Mutating a minibinder against a DUF3846 protein

The starting design is a 93-residue minibinder that rests its first helix and its C-terminal loop against a DUF3846 domain-containing protein from unclassified Caudoviricetes. None of these binders has been made or tested, and all structures and binding effects are predictions.

Target sequence: MTAQAKLLVVQPDGTAEVSTMNTDLATLKGIVGGFLEGLYAGDETFLLFNEEGKLKSLEPNHAADLVAADLVARNLGMKIAPWDVLAGPVIFCSVDEEGETRDVPGIALYAAAQLGLNLIEK

Starting binder: DERFRVLQRILKELSELAAEVLDEYRDDPDFDDEALARRVAREAREIARRQGARDVFSEDEIRALVRRFVRFVLEALRIARSEPPYAYRIRFR

Backbone model:
Amino acid sequence: MTAQAKLLVVQPDGTAEVSTMNTDLATLKGIVGGFLEGLYAGDETFLLFNEEGKLKSLEPNHAADLVAADLVARNLGMKIAPWDVLAGPVIFCSVDEEGETRDVPGIALYAAAQLGLNLIEK
Amino acid sequence: DERFRVLQRILKELSELAAEVLDEYRDDPDFDDEALARRVAREAREIARRQGARDVFSEDEIRALVRRFVRFVLEALRIARSEPPYAYRIRFR
Repeated sequence: MTAQAKLLVVQPDGTAEVSTMNTDLATLKGIVGGFLEGLYAGDETFLLFNEEGKLKSLEPNHAADLVAADLVARNLGMKIAPWDVLAGPVIFCSVDEEGETRDVPGIALYAAAQLGLNLIEK
Repeated sequence: DERFRVLQRILKELSELAAEVLDEYRDDPDFDDEALARRVAREAREIARRQGARDVFSEDEIRALVRRFVRFVLEALRIARSEPPYAYRIRFR
């Protein structure tokens, strides 16, 4: 039985959907369209996205980049590299002690909403 | 899925280690690069060990992960003198 979690998925066109879905590796890879790359944004928030976004000329995800930049700045005192902008679909989630992908934290949803993303619940 | 889960746990702990090291040293212009590199390498190897990396990665892969992370931390400290450094990222292959 595949575990499920509430994930925020932000598309390059700015569409931001919150829905409960399976969190197995194949499902996550399907969402981003390839192999995964990860970034920890602090305060339990993980981002997953396509590792080849730059090489595959995936569309830049400015909305996800904006939220990610806000989180890493506030939580870690860091920034997102401007030459390595997030590209393609971006998943916001958390990770438990077992390494399983879990619900997107409320702070990430709040940050996305405060930065102007229209969060659509499904 | 085992490699993915191990790398997710490692990503979090390495990111937290980097943030701790940056906080400790960002205003210290006299830190000893070699001693810091050795300390960070030791701590990163211990993180990998605790998270079970040996079950899913070769020793060479673990050494490469550690070396990449040490290089990341030292470069981040160099940048941090004038601006926020860039966040750490891991490819889940």

Along the binder's helix, F4 and L11 meet largely hydrophobic target patches, while R5 and K12 pair with glutamates. The loop forms backbone hydrogen bonds with target K79, G38 and L36. Each mutant is built on, and compared with, the best design so far, called the template.

Y86E replaces a loop tyrosine that lies against target K79, I80, A81, P82 and W83. This mutant is predicted to show far weaker binding than the template. It has no reliable bound pose, probably because a charged glutamate cannot cover that surface as an aromatic ring does.

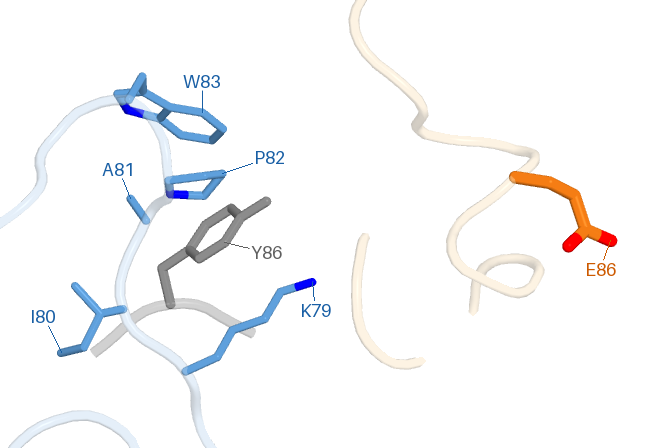
Y86E overlaid on the template's pose by target K79 to W83, with the old side chain gray, the new one orange and target residues blue. Here and below, any dashes link polar atoms that lie close in one sampled model; the discussion ignores those that don't recur across predictions.

A87L enlarges a loop alanine that touches target L39, V72 and M78 and shares a backbone hydrogen bond with K79. With A87L, the modelled association seems to deteriorate sharply. The binder's placement becomes uncertain, suggesting that leucine is too long for this hydrophobic site.

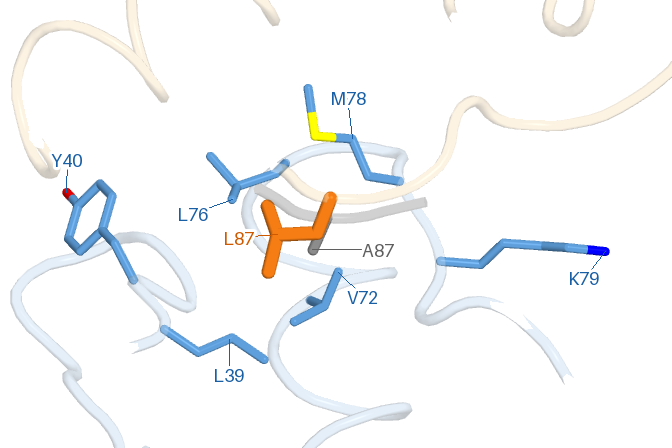
A87L among target L39, Y40, V72, L76, M78 and K79.

I90L alters a loop residue whose backbone hydrogen-bonds to target G38. Carrying I90L, the binder is improved in predicted binding, and it becomes the template. The same hydrogen bond remains, so the contacts do not explain the gain.

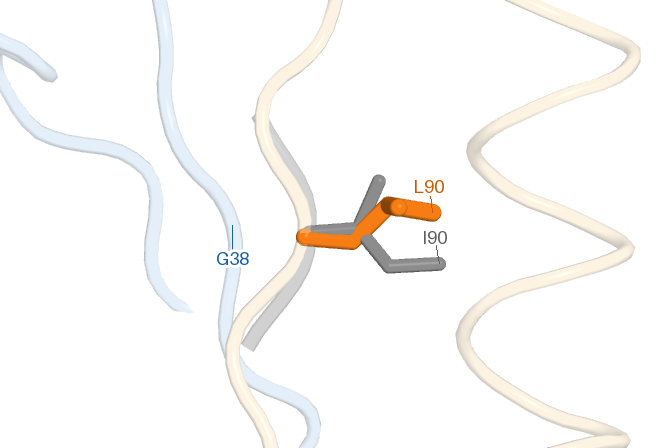
I90L beside target G38.

R5K changes a helix arginine that touches target G99 and forms a salt bridge with E100. As I read the prediction, R5K is a non-event for binding, and the template stays. Lysine keeps both interactions, so either positive side chain apparently serves.

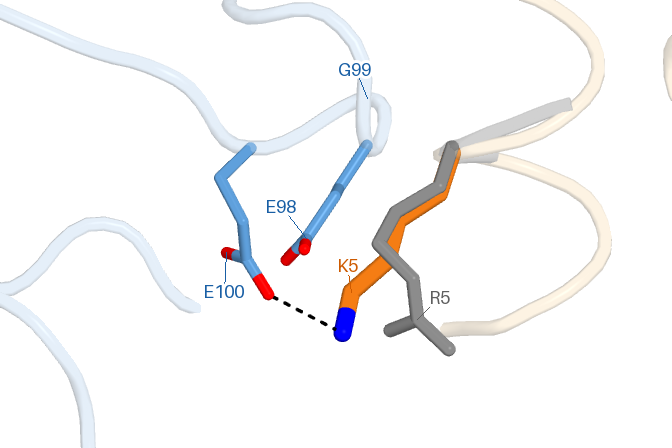
R5K near target E98, G99 and E100.

R93Q neutralizes the terminal arginine's side chain, which rests on target F35 and pairs with E51 and E52. In the model, this mutant seems to bind about as strongly as the template, and it is not kept. Glutamine retains only the F35 contact, suggesting that these salt bridges add little.

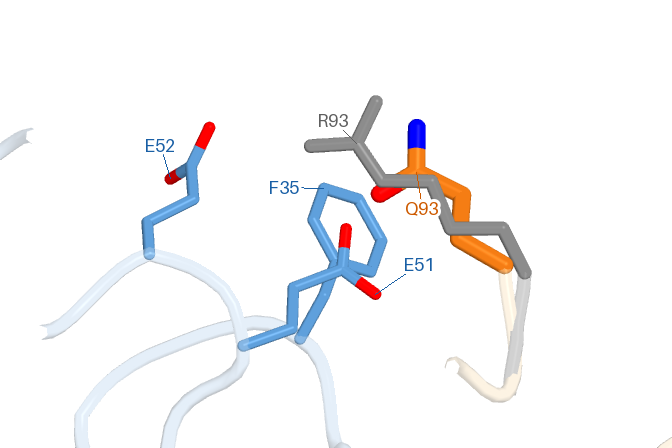
R93Q near target F35, E51 and E52.

F92R replaces a loop phenylalanine that sits against target L36, E37, G38 and L48, with a backbone hydrogen bond to L36. The mutant is expected to show much weaker binding than the template. No dependable pose emerges, likely because a charge is costly to bury where the ring meets two leucines.

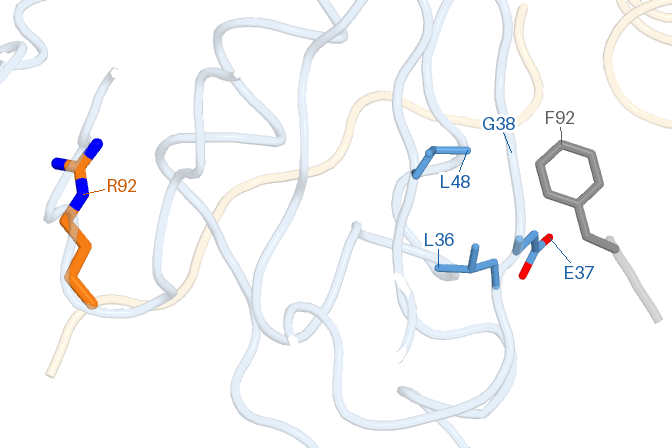
F92R overlaid on the template's pose by target L36, E37, G38 and L48.

L22V/A87D changes a helix leucine that grazes target M78 and the alanine facing target L39, V72 and M78. With this pair, the computed association deteriorates severely. The binder finds no convincing position. An aspartate among hydrophobic side chains is the likelier cause, though neither mutation is tried alone.

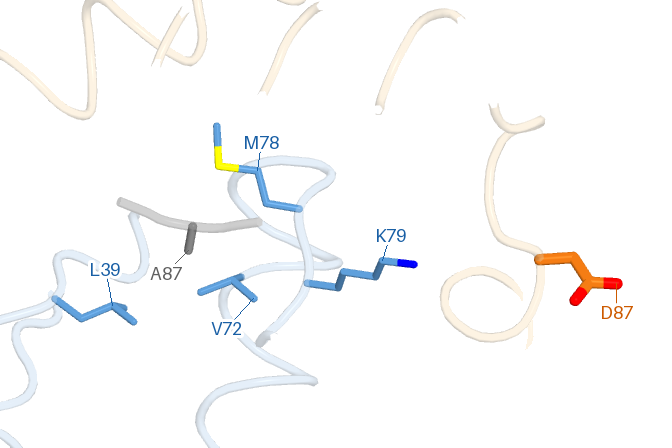
A87D overlaid on the template's pose by target L39, V72, M78 and K79.

Q8Y/E83Q alters both helix and loop. Binder Q8 touches target V95 and hydrogen-bonds to T101 and the G99 backbone, while binder E83 pairs with target K79. Carrying both mutations, the binder is greatly impaired in predicted binding. Its pose is unresolved. Tyrosine may not fit the glutamine's polar niche, and E83Q gives up a charge pair, so either could be responsible.

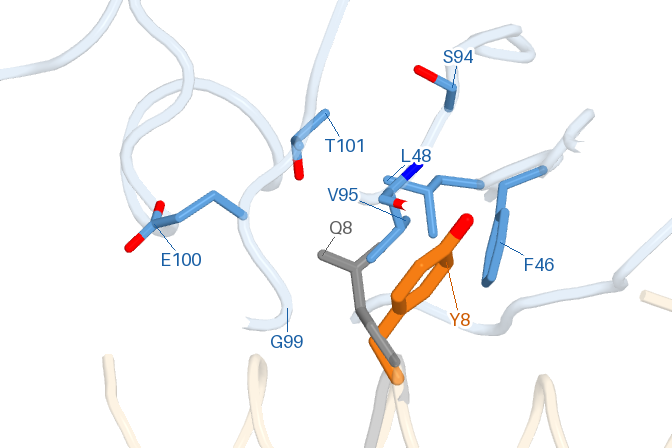
Q8Y overlaid on the template's pose near target F46, L48, V95, G99 and T101.

Y86S puts a small polar residue in place of the ring lying along the target's K79 to W83 stretch. I read the prediction as a large loss for binding. No trustworthy complex results. Since serine fares poorly just as glutamate does, the missing ring is a better explanation than added charge.

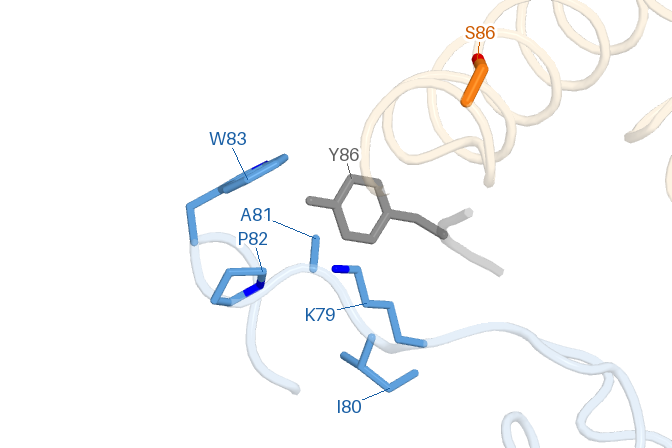
Y86S overlaid on the template's pose by target K79 to W83.

A87E/R93K changes the alanine beside target L39, V72 and M78 and the arginine beside target F35, E51 and E52. This mutant is computed to bind far less strongly than the template. Its contacts cannot be assigned reliably. Position 93 tolerates glutamine, so suspicion falls mainly on a longer, charged residue at 87.

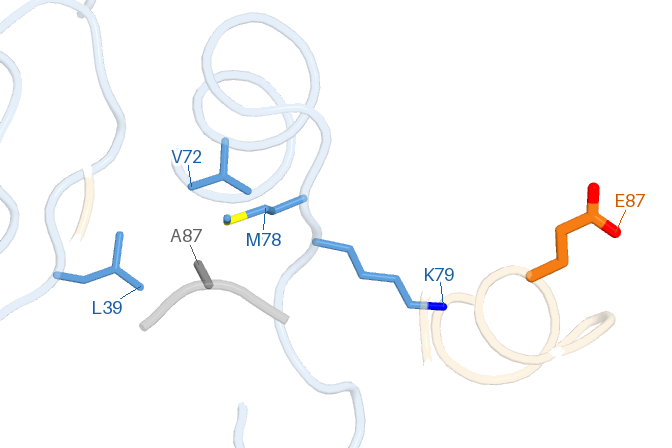
A87E overlaid on the template's pose by target L39, V72, M78 and K79.

S15A/L90M alters a helix serine touching target Y40 and the leucine hydrogen-bonded to target G38. The mutant is predicted to show weaker binding than the template and is set aside. Both contacts persist, so they reveal neither the cause nor which mutation matters.

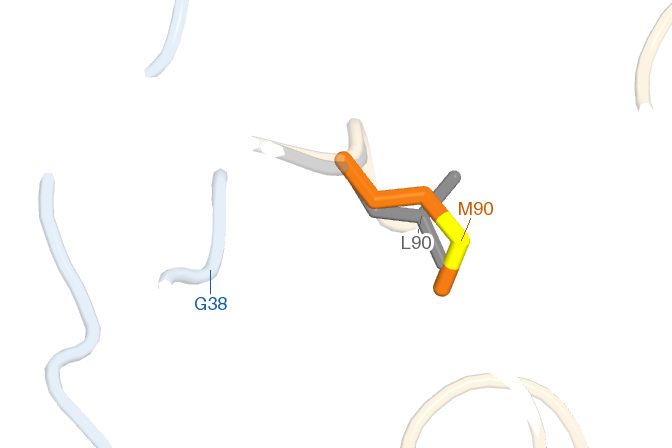
L90M beside target G38.

E83I replaces the loop glutamate that forms a salt bridge with target K79. With E83I, the modelled association seems to worsen greatly. No clear binding mode remains. The charge pair may hold this end of the loop in place, or branched isoleucine may distort the loop.

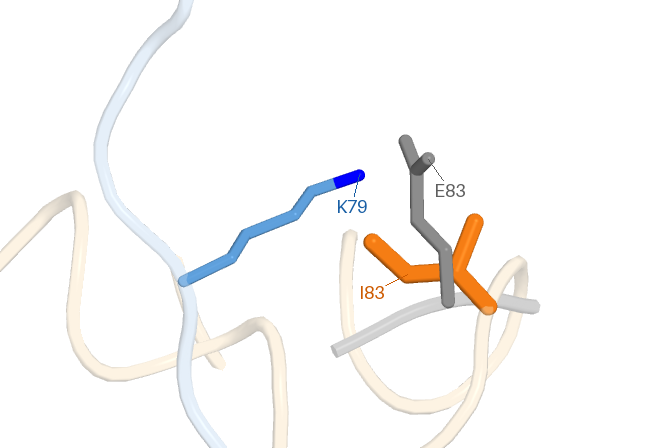
E83I overlaid on the template's pose beside target K79.

A19V enlarges a helix alanine that only just reaches target L76 and M78. Carrying A19V, the binder is improved in computed binding and becomes the template. Valine now sits against L76, and its extra methyl groups plausibly close a small hydrophobic gap.

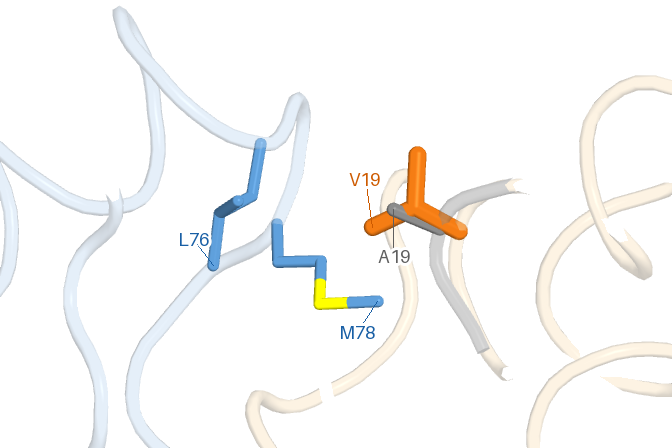
A19V near target L76 and M78.

S15T/A87V slightly enlarges the serine on target Y40 and the alanine facing target L39, V72 and M78. The way I see it, the pair is a predicted gain for binding, and both mutations join the template. T15 still touches Y40, while V87 keeps V72, M78 and the K79 backbone bond but loses L39. Compact branched side chains may fit more snugly, with valine avoiding leucine's extra reach, but the credit cannot be divided.

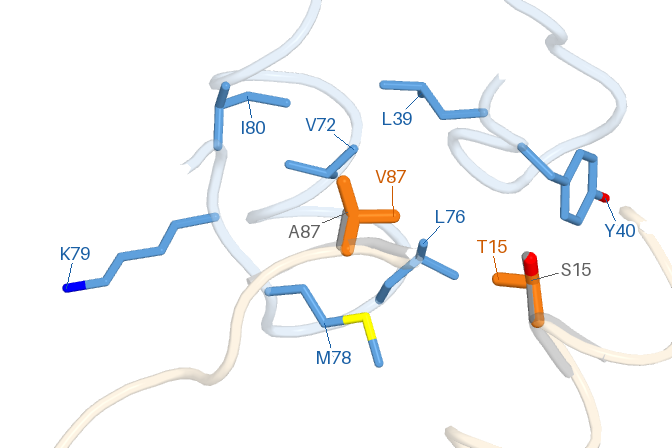
S15T/A87V among target L39, Y40, V72, L76, M78, K79 and I80.

R9Q/E16D changes two helix residues. Binder R9 lies against target E98 and G99 and hydrogen-bonds to the E98 backbone, while binder E16 only brushes target Y40. In the model, this mutant binds far less strongly than the template. Its placement is uncertain. Losing arginine's reach may be the cause, although aspartate could also destabilize the helix.

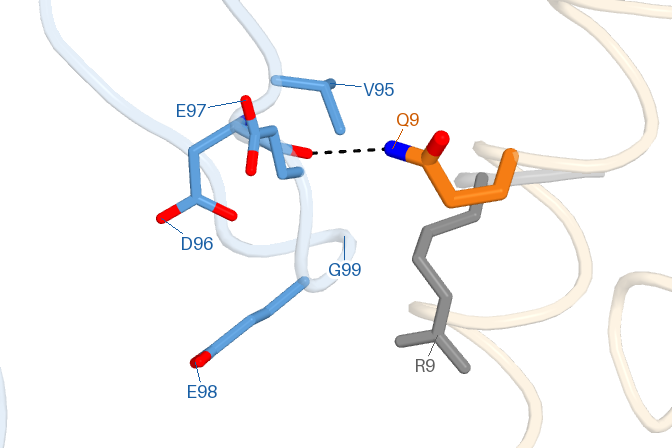
R9Q near target V95, D96, E97, E98 and G99.

R5D reverses the charge of the arginine that touches target G99 and pairs with E100. The mutant is expected to show much weaker binding than the template. Aspartate still touches G99 but places a negative charge beside E100. Given that lysine is tolerated, the likely cause is attraction turned into repulsion.

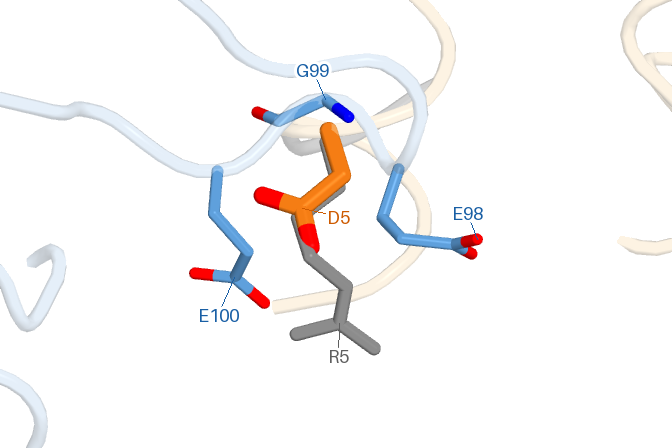
R5D near target E98, G99 and E100.

The best design carries S15T/A19V/A87V/I90L. Its interface is modelled with confidence, and its predicted binding is far better than that of the starting design.

Final binder: DERFRVLQRILKELTELAVEVLDEYRDDPDFDDEALARRVAREAREIARRQGARDVFSEDEIRALVRRFVRFVLEALRIARSEPPYVYRLRFR

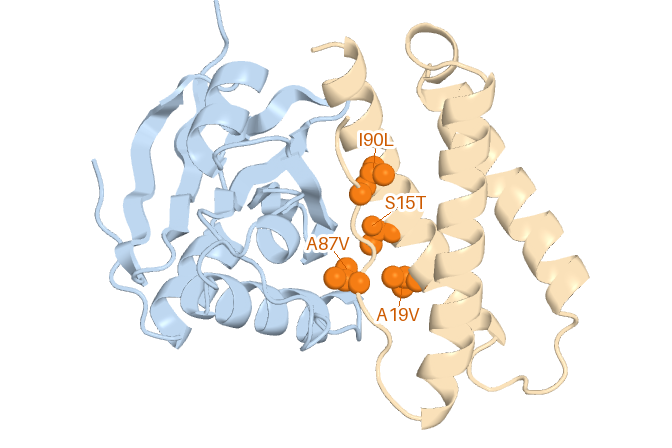
The whole final complex, with the target pale blue, the binder pale orange and the side chains of S15T/A19V/A87V/I90L as orange spheres.

For this target, the predictions favor a binder loop with aromatic residues at 86 and 92, glutamate at 83 facing target K79, leucine at 90, and a compact hydrophobic residue at 87. On the helix, they favor a positive charge at 5 facing target E100 and valine at 19 against target L76. Paired mutations also support, less directly, threonine at 15 alongside valine at 87, and keeping the hydrogen bonding of Q8 and R9. Position 93 appears forgiving. The predictions disfavor trading either aromatic ring for a polar or charged side chain, removing the charge at 83, reversing it at 5, or putting leucine or, probably, an acid at 87.